Target, a KEOPS complex subunit from Thermoplasmatales archaeon SG8-52-4: MKSFQNRWGEIMDFKCDIIIEFDTDEKVKNVKKSIEVDNFDFVTLKVIGKKLEAHIKAKSISSLLHTLDDYLACISIASNIVD

Starting binder, an antibody Fv: VH: QVQLVQSGAEVKKPGSSVKVSCKASGGTFSYLAISWVRQAPGQGLEWMGWINIRTGTANYAQKFQGRVIITADESSNTAYMELNSLKSEDTAVYYCAKIMPYRRGGILIIGGIGMDIWGQGTMVTVSS VL: DIVLTQTPLSLPVSLGDQASISCRSSQSLQGYSPYISRHWYLQKPGQSPKLLIYKASNRFSGVPDRFSGSGSGTDFTLKISRVEAEDLGVYFCSQSLLPIYTTFGAGTKLELK

Structure prediction before any mutation:
């Protein structure tokens, strides 16, 4: 997928937010610690109660979706969440 | 029961701007994503963009890049759509709609799923 | 960009008829296919659109079971097993690329012969 530019020639970021809802506060904290080791520059993590919020940005749609897929895979492994 | 209530109809001159509001009520909003969709008279639906009200994160349809600004006020659960440099072709009903979360086990992905609750629409007329 | 081609654009029926509406997504996808979802909406005259089917085949709450959705690949279909007067209006197919953007088909007017 191509990067988009506005009328001034700037490459526009594509963004997504995911909220991951866990059964317990402990599980949220453990998952966050596990995935912080991977430290994606394009991903910001925030814990609110039983929720982990991940904020992802990228310069192209393809890059955003690849980052999202990698991130969800990491969370699934860290939390033992099965598809 | 979640409801979306939009601001009233507007008549605008070409070259001006319009800002339409969309207030969500009747629910607990630990997450709330709002999409904006317009419909010119006798025409189909045209997606403009969406916003996560809690974070202010927004994505826009390429057609509207540079002319539309979608914002939110988390404290009032209100989303706003501002369309600049209005032309007669922008005459339409502007809808807001709540985006359903995509659920996969304990994971909720915000944005991009079907729009389950729609506002009543705001008619914006652009004429000299 | 994803283009949705919706057919037919007009569908005259008698009450009690079976109706079928098709939607075809363009083949210019570069996205990751797990993030594509497809939906159907009904808009009655003077009303906001209402969700009927989400994620291709799931009926939204309160939608009668005479409505069904199906599809795979680039094609998806809405069927009404027995058309009632309350089903008349314009049907829009939709496709979303999570979390990026949504596209609508041009609409199909379901109307009496």
């Amino acid at each position: 997928m191509k990067s988009f530019q506005n009328r001034w020639g700037e490459i526009m970021d594509f963004k997504c937010d995911i909220i991951i809802e866990f059964d317990t506060d402990e599980k949220v904290k453990n998952v966050k610690k596990s995935i912080e080791v991977d430290n994606f520059d394009f991903v910001t993590l925030k814990v609110i109660g039983k929720k982990l919020e991940a904020h992802i940005k990228a310069k192209s749609i393809s890059s955003l979706l690849h980052t999202l897929d990698d991130y969800l895979a990491c969370i699934s492994i860290a939390s033992n969440i099965v598809d | 029961q979640v409801q979306l209530v939009q601001s009233g109809a507007e008549v605008k001159k070409p070259g001006s701007s319009v800002k339409v509001s969309c207030k969500a009520s009747g629910g607990t909003f630990s997450y709330l994503a709002i999409s904006w969709v317009r419909q010119a008279p006798g025409q189909g639906l045209e997606w403009m963009g969406w916003i996560n009200i809690r974070t202010g994160t927004a994505n826009y349809a390429q057609k509207f890049q540079g002319r539309v600004i979608i914002t939110a006020d988390e404290s009032s659960n209100t989303a706003y759509m501002e369309l600049n440099s209005l032309k007669s072709e922008d005459t339409a009903v502007y809808y807001c709609a709540k985006i359903m979360p995509y659920r996969r086990g304990g994971i909720l992905i915000i944005g991009g799923i079907g729009m389950d609750i729609w506002g009543q629409g705001t008619m914006v007329t652009v004429s000299s | 960009d994803i283009v949705l081609t919706q057919t037919p654009l007009s569908l005259p029926v008698s009450l009690g008829d079976q109706a079928s509406i098709s939607c075809r997504s363009s083949q210019s996808l570069q996205g990751y296919s797990p993030y594509i979802s497809r939906h159907w909406y009904l808009q009655k005259p003077g009303q906001s659109p209402k969700l009927l089917i989400y994620k291709a085949s799931n009926r939204f709450s309160g939608v009668p079971d005479r409505f069904s959705g199906s599809g795979s690949g680039t094609d998806f279909t809405l069927k009404i097993s027995r058309v009632e007067a309350e089903d008349l209006g314009v049907y829009f197919c939709s496709q979303s690329l999570l979390p990026i953007y949504t596209t609508f088909g041009a609409g199909t007017k379901l109307e009496l012969k």

Numbering is sequential along each chain, and heavy-chain and light-chain residues belong to the binder. Every structure and outcome here comes from computation rather than measurement.

The site spans strands and a helix. Heavy-chain G106, L108 and I110 in CDR-H3 pair backbone to backbone with target E21, I19 and D17. Heavy-chain N52, T55 and T57 also hydrogen-bond to target D17. The light chain covers a hydrophobic patch that includes target F14, I61, L65 and L68.

## Mutant 1

Heavy-chain G106 shares a backbone hydrogen bond with target E21, and light-chain Y101 rests on target I61. Would heavy-chain G106->P + light-chain Y101->F disrupt binding?

No, predicted binding improves, and this becomes the running best. Both contacts persist. Proline may stiffen the loop, and a hydrophobic contact needs no hydroxyl, but neither edit is tested alone.

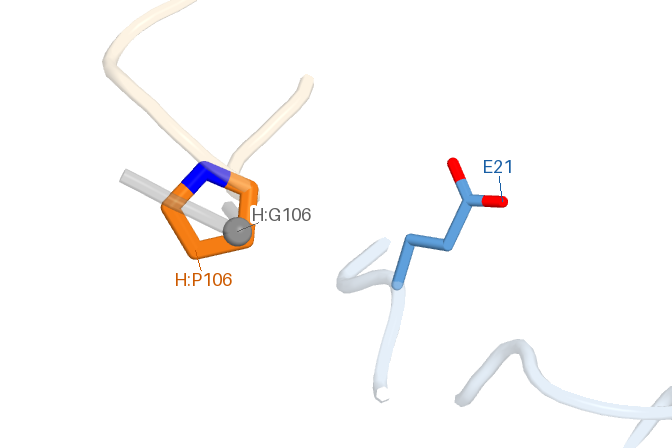
Heavy-chain G106->P beside target E21, with the old residue gray, the new orange and the target blue. The close-ups each come from a single predicted structure, whose polar contacts are dashed; the text counts only contacts that most of the models share.

## Mutant 2

Heavy-chain Y31 contacts target I19 and K51, and heavy-chain A58 grazes target K15. Light-chain Y35 lies against target L65 and L68 and hydrogen-bonds to target D69. Is heavy-chain Y31->F + heavy-chain A58->L + light-chain Y35->I a weaker or stronger partner?

Much weaker, the prediction suggests, with no reliable placement on the target. Losing both tyrosines' hydrogen bonds may contribute.

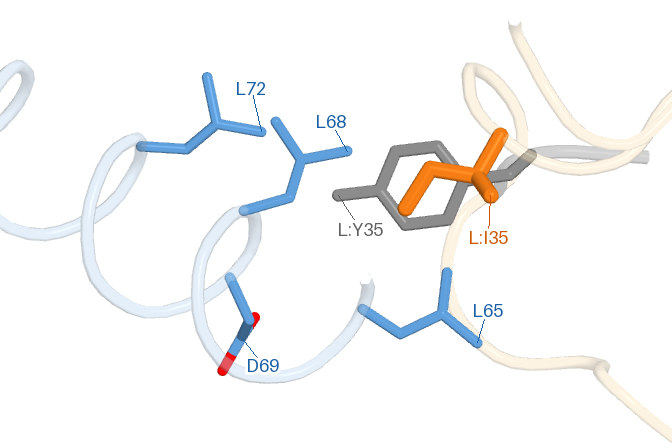
Light-chain Y35->I with target L65, L68, D69 and L72.

## Mutant 3

Heavy-chain N59 hydrogen-bonds to the target K15 backbone, while heavy-chain I109 sits loosely near target I18 and L68. In which direction does heavy-chain N59->Q + I109->F push binding?

Sharply downward, as modelled. Glutamine keeps the bond and phenylalanine presses against target I18 and L68, but light-chain L97 and I100 lose target L65. The larger ring may be displacing the light chain.

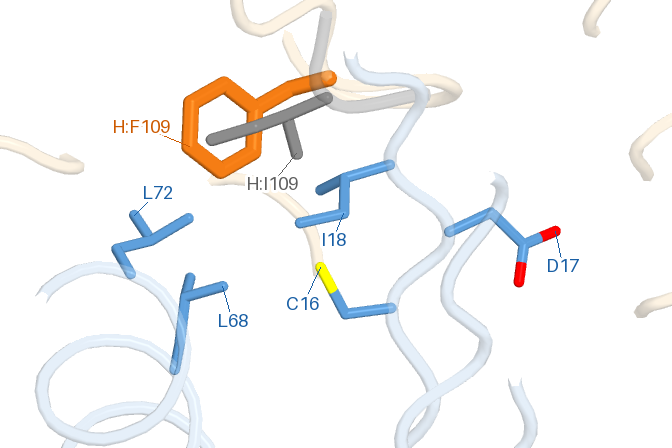
Heavy-chain I109->F with target I18, L68 and L72.

## Mutant 4

Heavy-chain I107 nestles against target I20 and L72, and light-chain L97 against target L65. Would heavy-chain I107->K + light-chain L97->I hurt the binder's grip?

Yes, predicted binding weakens greatly, and no dependable pose emerges. A charge probably fits poorly among those hydrophobic residues, though the light-chain edit may share the blame.

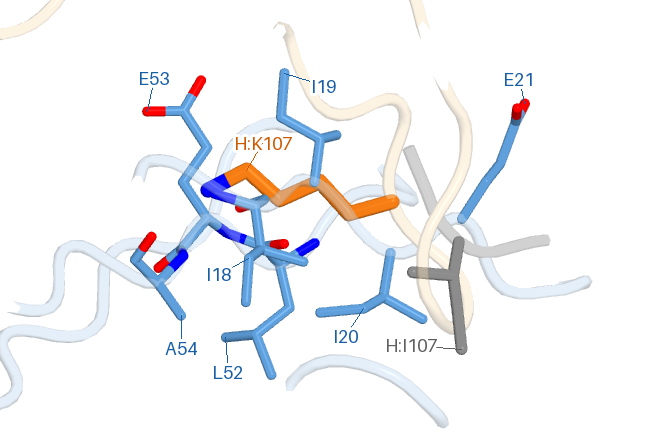
Heavy-chain I107->K overlaid near target I18, I20 and E21.

## Mutant 5

Heavy-chain T57 and N59 hydrogen-bond to target D17 and K15 respectively, and heavy-chain I109 brushes target I18 and L68. Is heavy-chain T57->S + N59->R + I109->L likely to hurt the interaction?

Yes, it is expected to. The binder docks differently, with leucine against target S34 and I77, and serine and arginine only skimming the surface. Disturbing the polar contacts may release the original strand.

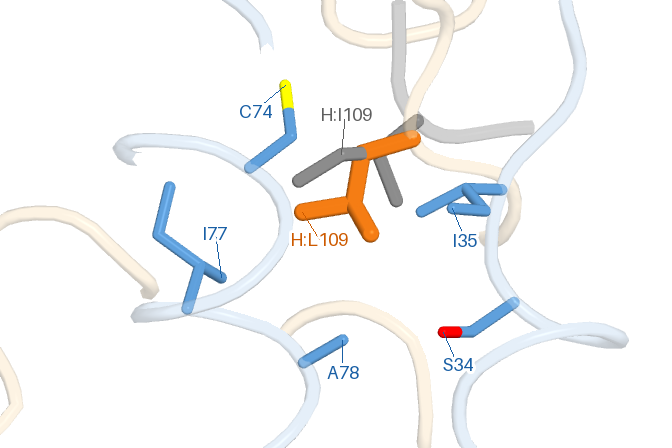
Heavy-chain I109->L overlaid near target S34 and I77.

## Mutant 6

Heavy-chain I110 covers target D17 and I19, and light-chain I100 meets target F14, I61, L64 and L65. Is heavy-chain I110->R + light-chain I100->W a good or bad idea for binding?

A bad idea: computed binding drops steeply, leaving the pose uncertain. Both sites may need a closely fitting aliphatic shape, which neither replacement offers.

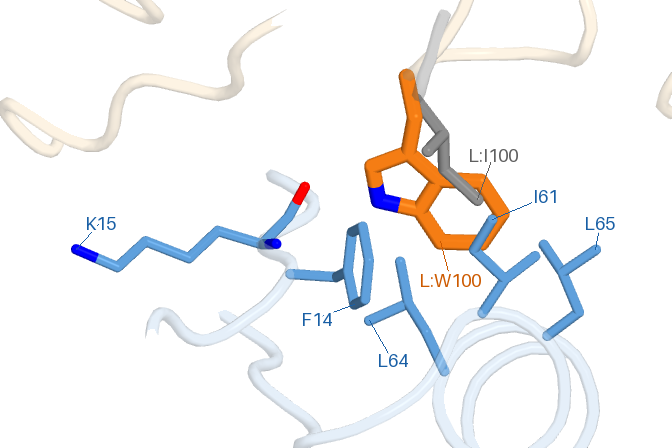
Light-chain I100->W overlaid near target F14, I61 and L64.

## Mutant 7

The same two isoleucines face the target's strand and hydrophobic patch. Would heavy-chain I110->H + light-chain I100->M disrupt binding?

Yes, predicted binding is severely disrupted, again without a trustworthy pose. Histidine adds polarity and methionine gives up branching, so either could spoil the fit.

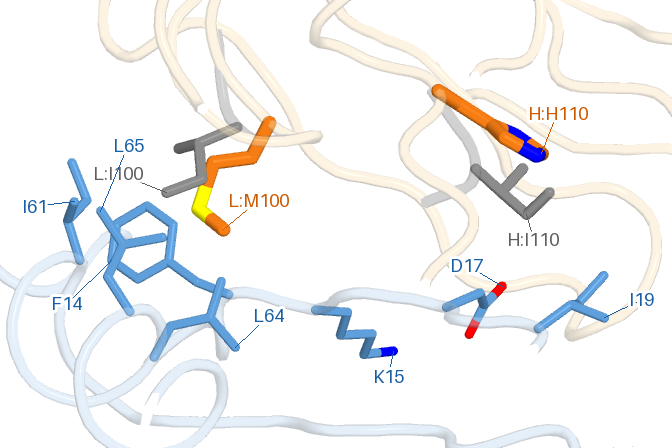
Heavy-chain I110->H + light-chain I100->M overlaid near target F14, D17, I19 and I61.

## Mutant 8

Light-chain Y35 hydrogen-bonds to target D69, and light-chain I100 sits in the patch around target F14 and I61. Does light-chain Y35->F + I100->E make a weaker or stronger partner?

Weaker, by prediction. Phenylalanine retains the helix packing without the hydrogen bond, glutamate merely grazes target K15, and light-chain Y32 loses target I61. The missing hydroxyl and a charge at a hydrophobic site are both plausible costs.

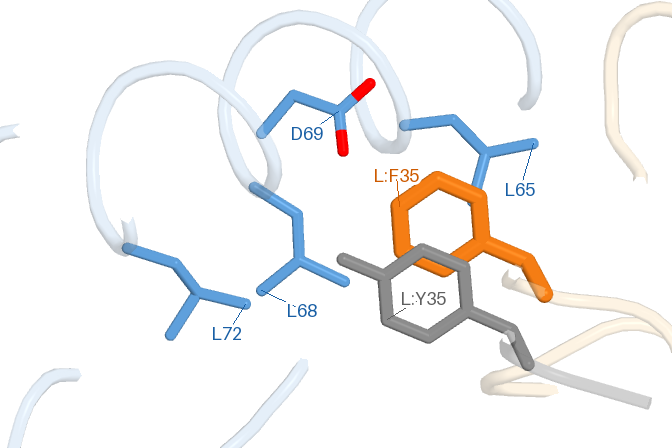
Light-chain Y35->F with target L65, L68 and D69.

## Mutant 9

Heavy-chain N52 hydrogen-bonds to target D17, and light-chain P99 touches target C16. Which way does heavy-chain N52->H + light-chain P99->A move binding?

Upward, as computed, so both edits join the running best. Histidine keeps the bond and adds packing against target D17, while alanine makes no lasting contact. Heavy-chain I109 gains target L68, and light-chain I100 loses target L65. The added packing may outweigh the losses.

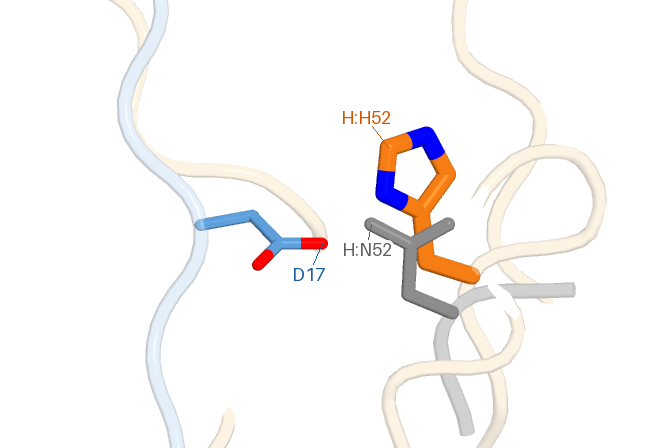
Heavy-chain N52->H beside target D17.

## Mutant 10

Heavy-chain R54 forms a salt bridge with target E53, and heavy-chain P106 now lightly touches target I19, I20 and E21. Would heavy-chain R54->K + P106->L loosen the binder's grip?

Yes, the modelled grip is far weaker, with no convincing pose. Lysine keeps the charge but may miss arginine's bonding geometry, while leucine removes proline's backbone restraint.

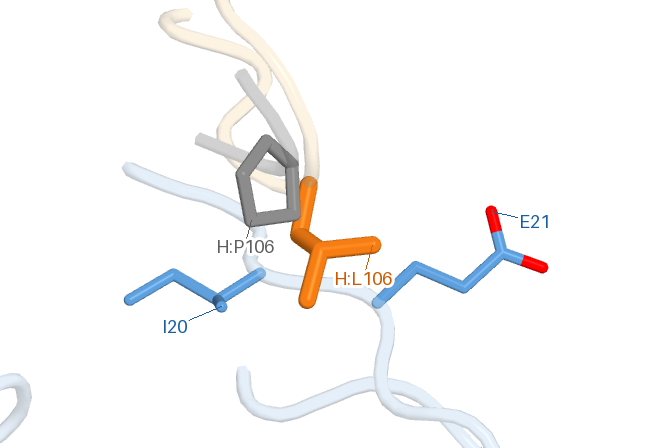
Heavy-chain P106->L with target I20 and E21.

## Mutant 11

Heavy-chain T57 fits against target K15 and hydrogen-bonds to target D17, while heavy-chain R104 just reaches target L72. Is heavy-chain T57->Y + R104->P likely to harm the interaction?

Yes, the predicted harm is large, and the binder cannot be placed reliably. Tyrosine may crowd a small polar site, or proline may distort CDR-H3.

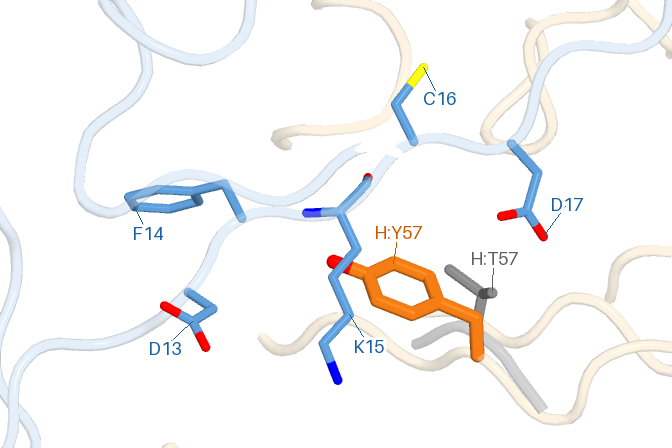
Heavy-chain T57->Y overlaid near target K15 and D17.

## Mutant 12

Heavy-chain I107 contacts target I20 and L72, and heavy-chain I109 contacts target I18 and L68. Is heavy-chain I107->Y + I109->R good or bad for binding?

Bad: predicted affinity falls a long way. In a different pose, tyrosine meets target F42, A58 and T67, and arginine forms a salt bridge with target D38. These contacts apparently cannot replace the hydrophobic fit between strand and helix.

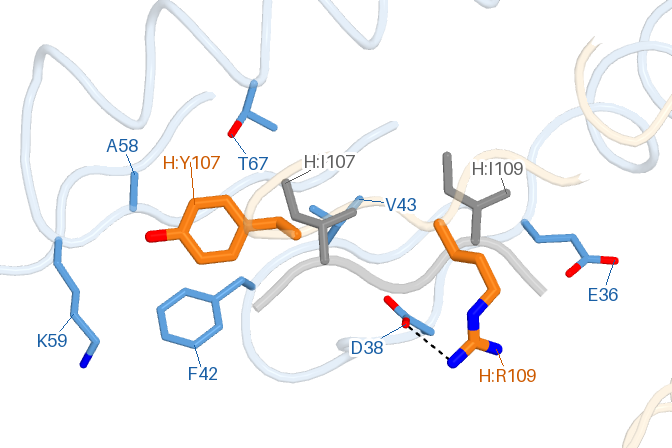
Heavy-chain I107->Y + I109->R overlaid near target D38, F42, A58 and T67.

## Mutant 13

Heavy-chain L108 lies against target I19 and pairs with its backbone, while heavy-chain I109 faces target I18 and L68. Would heavy-chain L108->M + I109->W disrupt binding?

Yes, heavily, according to the prediction. The binder relocates, with methionine skimming target V37, D38 and N39 and tryptophan resting on target I35. The original groove may be selective for isoleucine's shape.

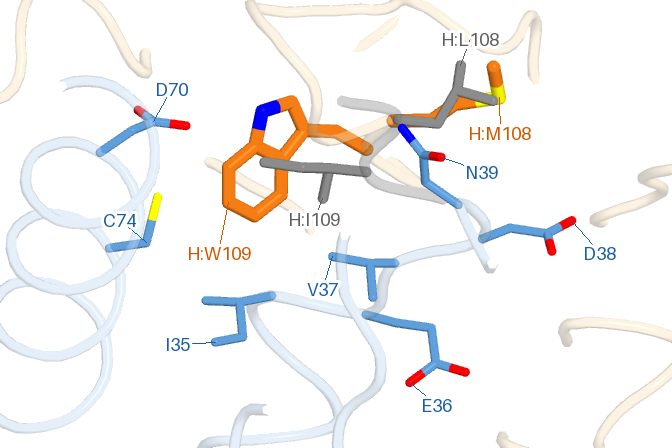
Heavy-chain L108->M + I109->W overlaid near target I35, V37 and D38.

## Mutant 14

Heavy-chain Y31 and I110 both touch target I19, and light-chain I100 touches target F14, I61 and L64. Is heavy-chain Y31->G + heavy-chain I110->V + light-chain I100->P a weaker or stronger partner?

Far weaker, as modelled. The pose changes: valine pairs with the target S34 backbone, glycine grazes target E36, and proline has no stable contact. Trimming all three side chains probably removes too much packing.

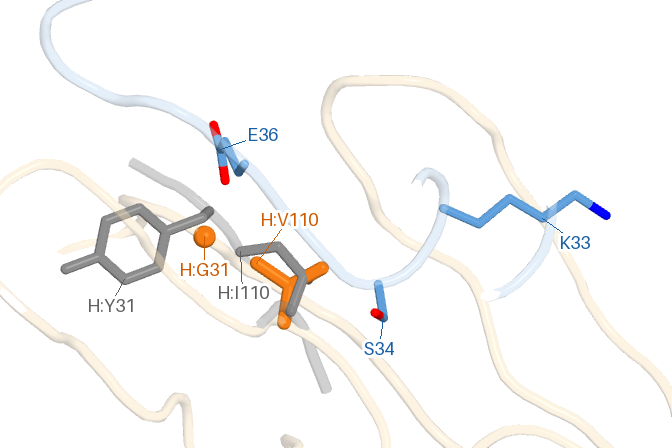
Heavy-chain Y31->G + I110->V overlaid near target K33, S34 and E36.

## Mutant 15

Heavy-chain R54 pairs its charge with target E53, and light-chain L97 leans on target L65. Where does heavy-chain R54->Y + light-chain L97->Y push binding?

Steeply downward, in the prediction. Light-chain Y97 keeps target L65, and other light-chain residues gain helix contacts. However, heavy-chain Y54 finds no steady partner, and heavy-chain H52, T55 and I109 lose packing. The missing salt bridge is a likely contributor.

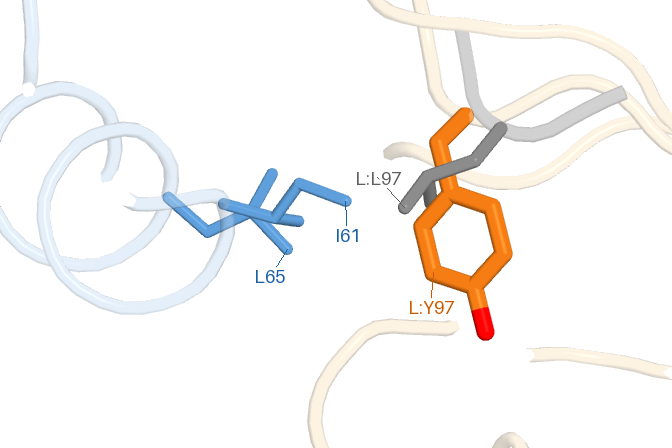
Light-chain L97->Y with target I61 and L65.

## Mutant 16

Heavy-chain I99 and light-chain P34 have no consistent target contact, while light-chain I100 meets target F14, I61 and L64. Would heavy-chain I99->D + light-chain P34->A + light-chain I100->V hurt the grip?

No, it is predicted to improve it, and all three edits are kept. Valine retains target F14 and I61 but loses target L64, and the other two positions still make no steady contact. The contacts do not explain the gain.

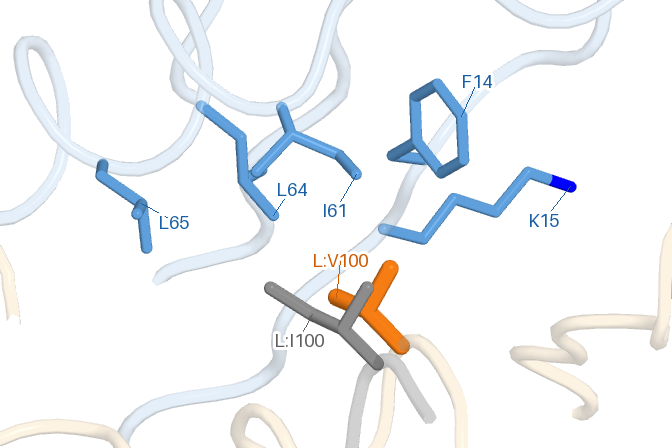
Light-chain I100->V with target F14, I61 and L64.

## The resulting design

Mutant 16, which also carries the edits of mutants 1 and 9, is the overall best, with far better predicted binding than the start.

Final sequence: VH: QVQLVQSGAEVKKPGSSVKVSCKASGGTFSYLAISWVRQAPGQGLEWMGWIHIRTGTANYAQKFQGRVIITADESSNTAYMELNSLKSEDTAVYYCAKDMPYRRGPILIIGGIGMDIWGQGTMVTVSS VL: DIVLTQTPLSLPVSLGDQASISCRSSQSLQGYSAYISRHWYLQKPGQSPKLLIYKASNRFSGVPDRFSGSGSGTDFTLKISRVEAEDLGVYFCSQSLLAVFTTFGAGTKLELK

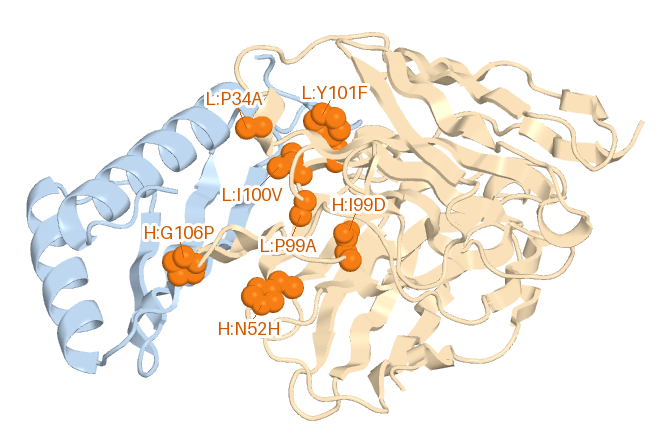
The final complex, with the target pale blue, the binder pale orange and side chains that differ from the start as orange spheres.

## What this target wants

The predictions favor a CDR-H3 that pairs with the target strand from D17 to E21, using heavy-chain P106 followed by aliphatic I107, L108, I109 and I110. Around it, they favor hydrogen bonders at heavy-chain H52, T55 and T57 for target D17, heavy-chain N59 for the target K15 backbone, heavy-chain Y31 for target I19 and K51, and positively charged heavy-chain R54 for target E53.

On the hydrophobic patch, they favor aromatic light-chain Y32, Y35 and F101, aliphatic light-chain L97, and a compact, branched valine or isoleucine at light-chain 100. Light-chain Y35 also supplies a hydrogen bond to target D69.

Because every mutant combines edits, these preferences are inferences. The predictions argue against charges or large rings at the aliphatic positions, and against giving up the salt bridge or tyrosine hydrogen bonds. Even conservative swaps at heavy-chain 54, 109 and 110 appear only in mutants predicted to bind more weakly.